Designing a minibinder against an Aha1-like domain from Rhodobacterales

The target was an Activator of Hsp90 ATPase homologue 1/2-like C-terminal domain-containing protein from Rhodobacterales. Its site comprised a strand near the amino terminus, a neighboring helical stretch and nearby loops.

Target sequence: MTETILEKSIYLKATPAQVWAYLTDPEKLAVWFHKPSAPLVDGAYEMFGVESGDRLIWGKVLLAEPFLRLHYTFTIAPMGEQVSTVKWQLTEVAGGTNLSLRHEGMPQGVAAFDLTLAMDKGWDDHLARLRASAHSQQAQ

Starting binder, 67 residues: DPDDPEYVSTIRNPEVFEEMYERMKAAGRLDPELEEVFENFEDNPALQRRFTRRYRRFLGLPDFPDF

The two are predicted to dock like this:
């Protein structure tokens, strides 16, 4: 049985501190992702759809090292009681930051195939919005 | 965009691509060009993204709650 891991890496024309704000600040998360009730820096969290107000994601912060890495557990309704882990890593590079995502611990097997593809697409869409938002704020 | 040089995306589980392949084969949607390169998917993120995009285009995704 092989664990499914989603890995994404995106270059952002923004400093690690700016990128960190997009990952942790509820108002910035609301622009590209979903809105938590408090900054994602420790403890349990829930994220809500900006338009619906529905709870979409819940978990707990496992590690928050400012400007470097953020890890939290991650559950959405189709996962039932199963828990996955989202791991963000920030690396300062020439002209910006490389932001890496590793989403691991997802449900396995043929029954989880459609969920895996939905998650893969959802992350693509979210990260495209993150980059667009971060770059529009740099155009001054 | 699967050709974006500033974005890399990888699904690490060959069973995911095997299932995707079998579903496209059953639907008569396999591209002969993609059949020739399927064995190299593990080492080729761009190819994975192109194949996954074609899968979504032709076979879609079931409805899931947003995340």
């Amino acid at each position: 049985m092989t664990e499914t891991i989603l890995e994404k890496s995106i270059y952002l024309k923004a400093t690690p501190a700016q990128v960190w704000a997009y990952l942790t600040d509820p108002e910035k998360l609301a622009v590209w992702f979903h809105k938590p009730s408090a900054p994602l820096v420790d403890g349990a969290y829930e994220m809500f759809g900006v338009e619906s107000g529905d709870r979409l994601i819940w978990g707990k912060v496992l590690l928050a090292e400012p400007f470097l890495r953020l890890h939290y557990t991650f559950t959405i309704a189709p996962m039932g009681e199963q828990v996955s882990t989202v791991k963000w890593q920030l690396t300062e590079v020439a002209g910006g930051t490389n932001l890496s995502l590793r989403h691991e611990g997802m449900p396995q097997g043929v029954a989880a195939f459609d969920l895996t593809l939905a998650m893969d697409k959802g992350w693509d869409d979210h990260l495209a919005r993150l980059r667009a938002s971060a770059h529009s704020q740099q155009a001054q | 965009d699967p050709d974006d040089p500033e974005y890399v995306s990888t699904i690490r589980n060959p069973e995911v691509f095997e299932e995707m392949y079998e579903r496209m084969k059953a639907a008569g949607r396999l591209d002969p060009e993609l059949e020739e390169v399927f064995e190299n998917f593990e080492d080729n993120p761009a190819l994975q993204r192109r194949f996954t995009r074609r899968y979504r285009r032709f076979l879609g995704l079931p409805d899931f709650p947003d995340f």

All structures and changes in binding were computed, and none was confirmed by measurement.

The binder's strand paired with the target's Ile5 to Tyr11, its helices covered the target's Phe113 and Leu117, and its tail reached toward the target's Ile76 and Met119. Each design was compared with the parent sequence, the best so far. Below, replaced residues are always the binder's, and the residues they touch are the target's.

1. The first design had arginine in place of Phe64 and methionine in place of Phe67. Both rings had occupied largely nonpolar sites, the first by Pro78 and Leu115, the second by Ile76, Met119 and Trp123. Relative to the parent sequence, predicted binding deteriorated sharply. No reliable pose emerged; a charge on that greasy surface may have been costly.

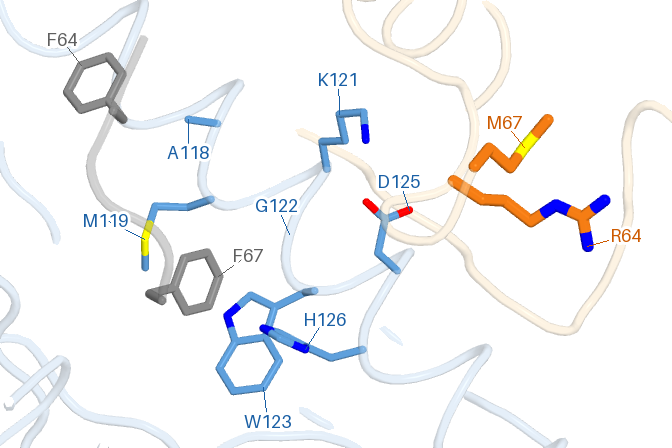
Arg64 and Met67, laid onto the earlier pose near the target's Ala118, Met119 and Trp123, with old side chains gray, new ones orange and target residues blue. Here and below, any dashes link polar atoms that lie close in one sampled model; the text counts only contacts that most of the models share.

2. Histidine went in place of Val8, valine in place of Glu19 and asparagine in place of Met20. Val8 had paired with Ser9 through its backbone, and the other two had touched Phe113. The modelled interface was plausibly far less stable. The binder could not be placed with confidence, perhaps because polar asparagine suited Phe113 and Leu117 poorly.

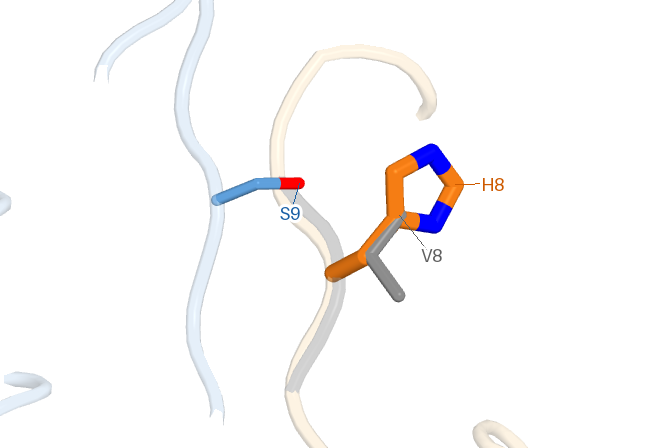
Histidine in place of Val8, beside the target's Ser9.

3. Next came leucine in place of Pro2, which had no lasting contact, and methionine in place of the strand's Val8. This binder was predicted to engage the target more tightly, and it became the parent sequence. Leu2 grazed Asp124, Met8 kept the backbone pairing, and the binder's Val16 gained Thr116. These small shifts did not clearly explain the gain.

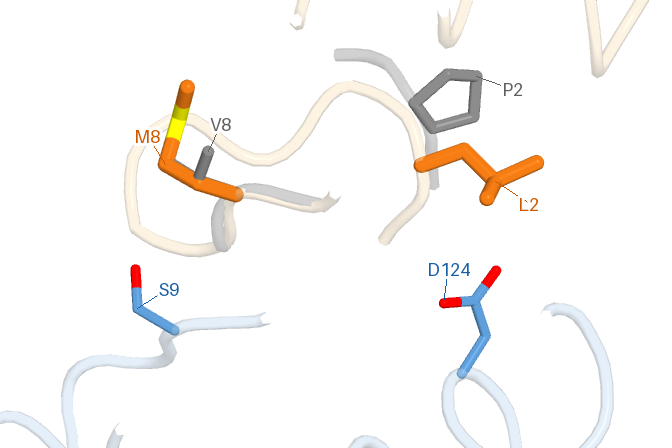
Met8 and Leu2 with the target's Ser9 and Asp124.

4. This design had phenylalanine in place of Tyr55, which lay on Phe113 and Leu117, and tyrosine in place of Arg56, which formed salt bridges with Asp120 and Asp124. The prediction was no appreciable change, and the parent sequence stayed. Phe55 kept the packing, while Tyr56 hydrogen-bonded to Asp120 and the Leu117 backbone, possibly offsetting the lost bridges.

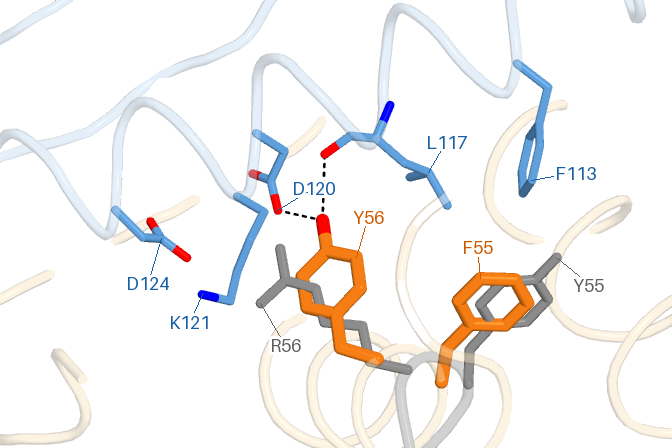
Tyr56 and Phe55 with the target's Phe113, Leu117, Asp120 and Asp124.

5. Lysine went in place of Arg23, alanine in place of Arg49 and tyrosine in place of Phe64. The arginines had bridged to Asp114 and Asp124, respectively, and Phe64 had rested on Pro78 and Leu115. In the model, this form performed far worse than the parent sequence. Both bridges vanished and Tyr64 left Pro78 and Leu115, so lost charge pairing and packing may each have mattered.

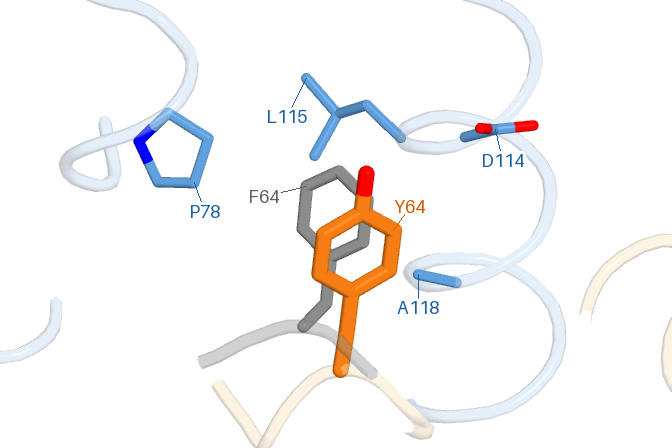
Tyrosine in place of Phe64, near the target's Pro78, Asp114, Leu115 and Ala118.

6. The replacements were aspartate in place of Glu6, which paired with Tyr11, alanine in place of Val16, on Phe113 and Thr116, and tyrosine in place of the tail's Phe67. Predicted binding fell steeply. Asp6 kept its pairing, but Ala16 lost Thr116, and Tyr67 lost Phe33, Phe74 and Trp123. Its hydroxyl may have suited that nonpolar pocket poorly.

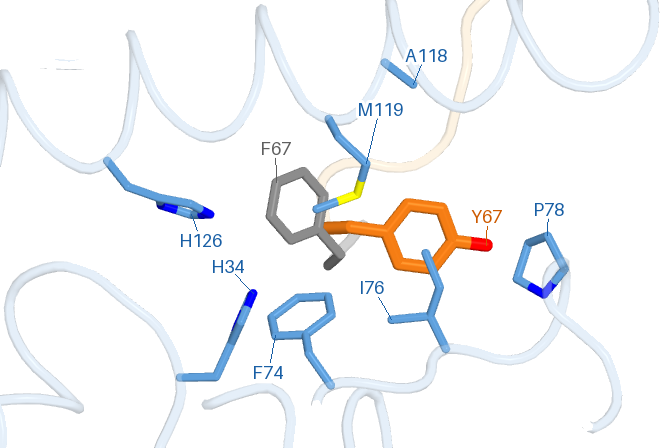
Tyrosine in place of Phe67, near the target's Phe74, Ile76, Pro78 and Met119.

7. Glycine went in place of Asp1, which grazed Asp124, leucine in place of Ile11, on Leu6 and Asp120, and leucine in place of Glu19, on Phe113. The computed interface was plausibly much less stable. Gly1 made no lasting contact, Leu19 kept Phe113, and Leu11 traded Asp120 for Thr116. The binder's Arg12 and Arg23 lost their salt bridges, suggesting a shifted fit.

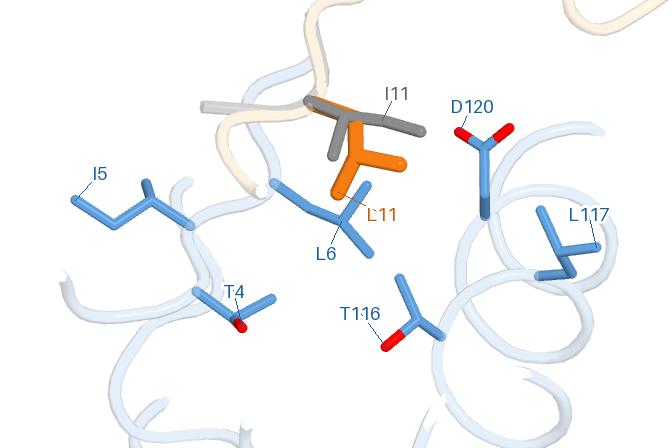
Leucine in place of Ile11, near the target's Leu6, Thr116 and Asp120.

8. Serine went in place of Met8, paired with Ser9, alanine in place of Tyr55, on Phe113 and Leu117, and leucine in place of Phe67, in the pocket by Met119. Tighter engagement was predicted, and this design became the parent sequence. Ser8 kept the pairing, and Leu67 sat on Ile76, Ala118 and Met119. Ala55 lost contact, but the binder's Leu59 reached Phe113 and its Arg56 packed against Leu117. Smaller side chains may have let the helix settle, though no replacement was tested alone.

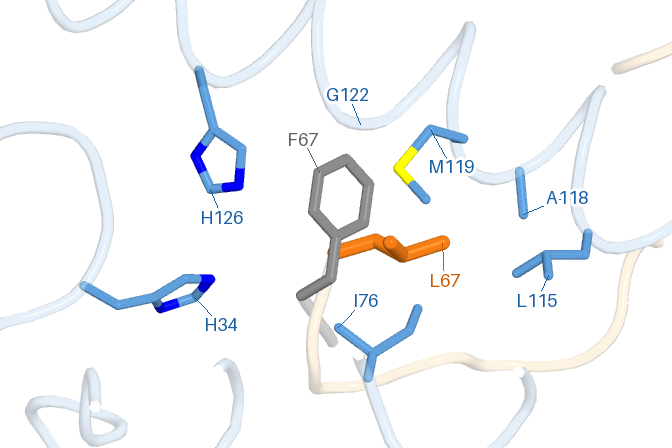
Leucine in place of Phe67, near the target's Ile76, Ala118, Met119 and His126.

9. This design had leucine in place of Asp1, which lay near the like-charged Asp125, and phenylalanine in place of Ala55, which had no steady partner. The prediction was a large regression from the parent sequence. Leu1 reached Asp124, Leu127 and Ala128, and Phe55 covered Phe113 and Leu117. The binder's Arg49, however, lost its bridge to Asp124, so the added bulk may have displaced useful contacts.

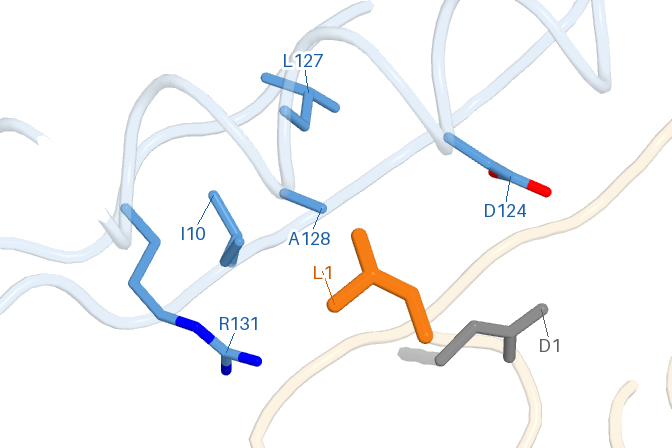
Leucine in place of Asp1, with the old binder laid onto the new pose, near the target's Asp124, Leu127 and Ala128.

10. Tyrosines went in place of Asn13, hydrogen-bonded to Thr2 and Thr4, and of Leu61, on Leu117, with leucine in place of Pro65, which grazed His34 and Leu56. This form was predicted to perform far worse. Tyr61 gained Phe113 and Asp114, but Tyr13 lost the hydrogen bonds, and the binder's Asp66 let go of His34 and Ile76. Both the strand's end and the tail probably loosened.

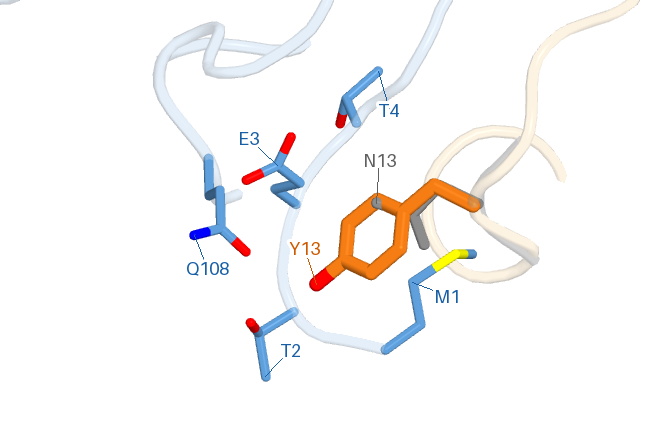
Tyrosine in place of Asn13, near the target's Thr2 and Thr4.

11. Asparagine went in place of Gln48, which had no steady partner, glutamine in place of Arg49, bridged to Asp124, and serine in place of Asp66, by His34, Leu56 and Ile76. Computed binding deteriorated markedly. Ser66 kept those neighbors, while Gln49 lost the bridge. The binder's Arg53 took over Asp124, so the contacts did not fully explain the drop.

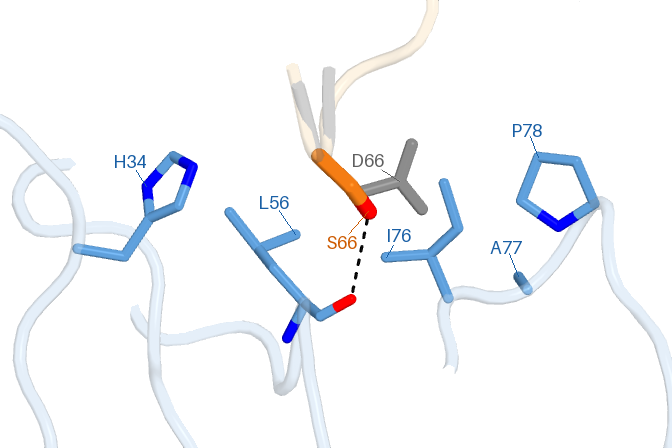
Serine in place of Asp66, near the target's His34, Leu56 and Ile76.

12. Isoleucine went in place of Val16, on Phe113 and Thr116, tyrosine in place of Arg56, bridged to Asp120 and Asp124, and serine in place of Pro62, on Asp114. The predicted interface was plausibly less stable. Ile16 kept its partners, Tyr56 again exchanged salt bridges for hydrogen bonds, and Ser62 lost contact. Since Tyr56 had been tolerated in design 4, a looser loop may have contributed.

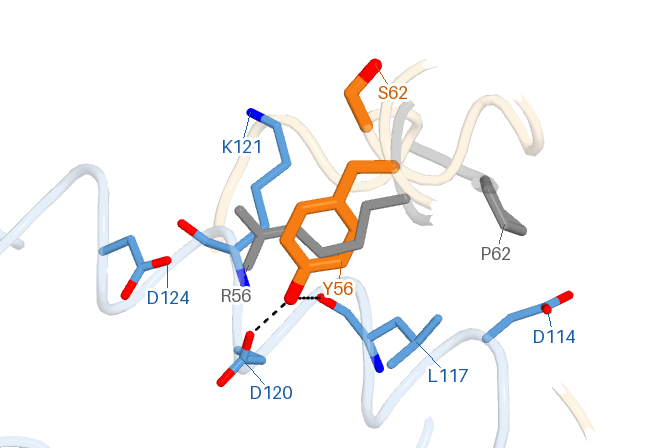
Tyr56 and Ser62 with the target's Asp114, Leu117, Asp120 and Asp124.

13. Aspartate went in place of Ile11, on Leu6 and Asp120, and glutamate in place of Leu61, on Leu117. This binder was expected to engage the target far less tightly. It found no dependable pose. Both acids replaced nonpolar packing, and Asp11 was probably also repelled by the target's Asp120.

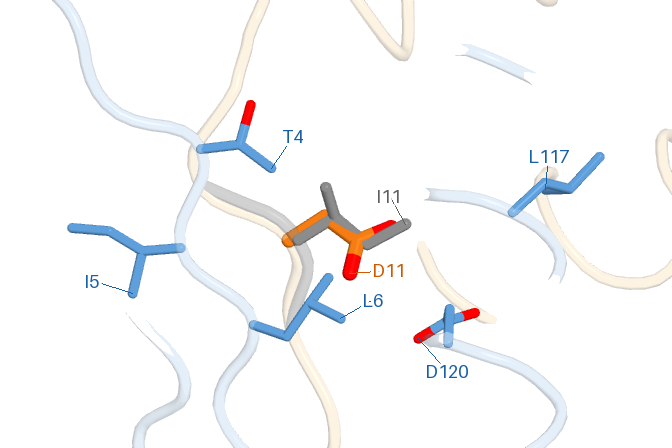
Aspartate in place of Ile11, near the target's Leu6 and Asp120.

14. Leucine in place of Asp1, near Asp125, returned alongside tyrosine in place of Arg56, the partner of Asp120 and Asp124. The model gave a large regression. Leu1 packed on Ile10 and Leu127, while Tyr56 hydrogen-bonded to Asp120 without the salt bridges. Leu1 was shared with design 9, making it a suspect, although it was never isolated.

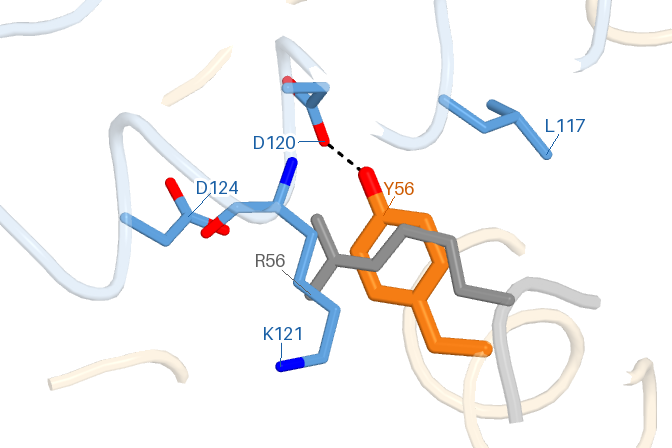
Tyrosine in place of Arg56, near the target's Leu117, Asp120, Lys121 and Asp124.

15. Isoleucine went in place of Tyr7, threonine in place of Ile11 and aspartate in place of Arg56. Tyr7 had packed on Lys8, Ile10 and Leu127 and hydrogen-bonded to Asp124; the other two had met Asp120. Predicted performance was far below the parent sequence. No trustworthy pose remained, possibly because strand packing shrank while an acid faced the target's aspartates.

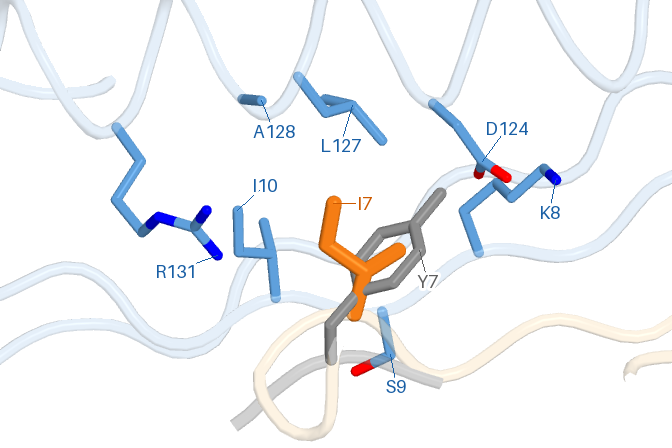
Isoleucine in place of Tyr7, near the target's Lys8, Ile10, Asp124 and Leu127.

16. Valine went in place of Glu19, on Phe113, and aspartate in place of Arg56, between Asp120 and Asp124. Modelled binding declined sharply. Val19 touched Val110 and Phe113, but Asp56 kept only Lys121. Reversing the charge beside two target acids was the likelier cause.

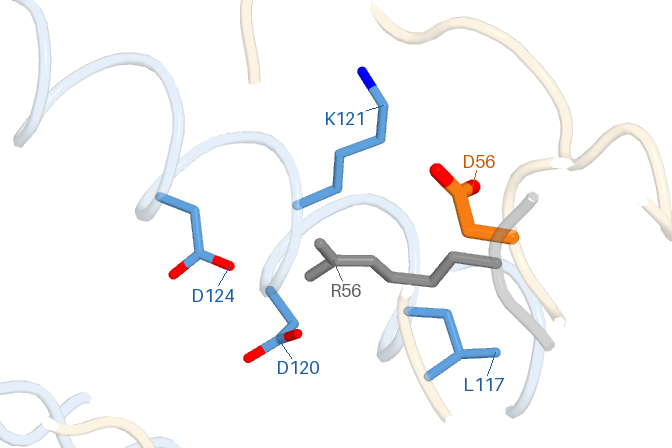
Aspartate in place of Arg56, near the target's Asp120, Lys121 and Asp124.

17. Tyrosine went in place of Ile11, on Leu6 and Asp120, and valine in place of Leu61, on Leu117. The computed interface was plausibly less stable. Tyr11 added Thr4, Thr116 and a hydrogen bond to Asp120, while Val61 moved to Ala118 and Lys121. The binder's Asn13 lost its hydrogen bonds, so the ring may have crowded the strand's end.

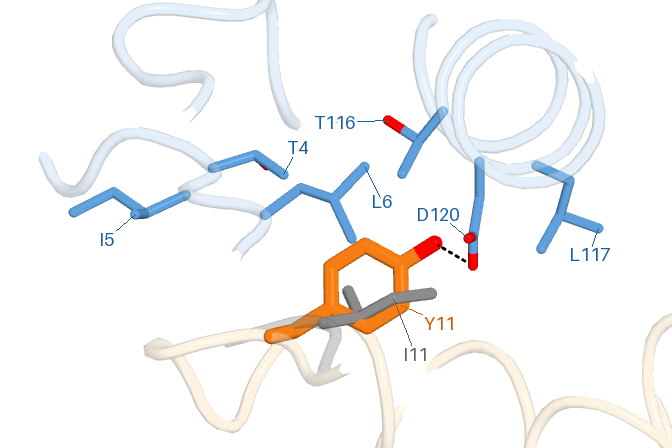
Tyrosine in place of Ile11, near the target's Thr4, Leu6, Thr116 and Asp120.

Design 8 was the best overall, with a confidently modelled interface and predicted binding far better than the start. It carried Leu2 from design 3, together with Ser8, Ala55 and Leu67.

Final sequence: DLDDPEYSSTIRNPEVFEEMYERMKAAGRLDPELEEVFENFEDNPALQRRFTRRARRFLGLPDFPDL

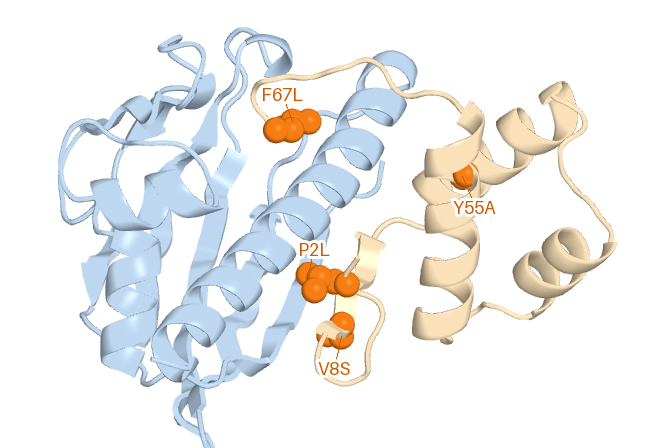
The final complex, with the target pale blue, the binder pale orange and side chains that differ from the start as orange spheres.

Because replacements always came in groups, the lessons for single positions remained inferences. The predictions favored a binder strand paired with the target's amino-terminal strand, with aromatic Tyr7, nonpolar Ile11 and hydrogen-bonding Asn13; position 8 bonded through its backbone and accepted varied side chains. They favored covering the target's Phe113 and Leu117 with the binder's Val16, Met20, Leu59 and Leu61, beside a small residue at 55. The binder's arginines at 23, 49 and 56 matched the target's Asp114, Asp120 and Asp124, and its nonpolar Phe64 and Leu67 suited the surface around the target's Pro78, Ile76 and Met119.

The predictions disfavored designs with acids at binder positions 11, 56 or 61, polar or charged groups at 64 or 67, or leucine at 1, and those whose added bulk came with lost salt bridges or hydrogen bonds.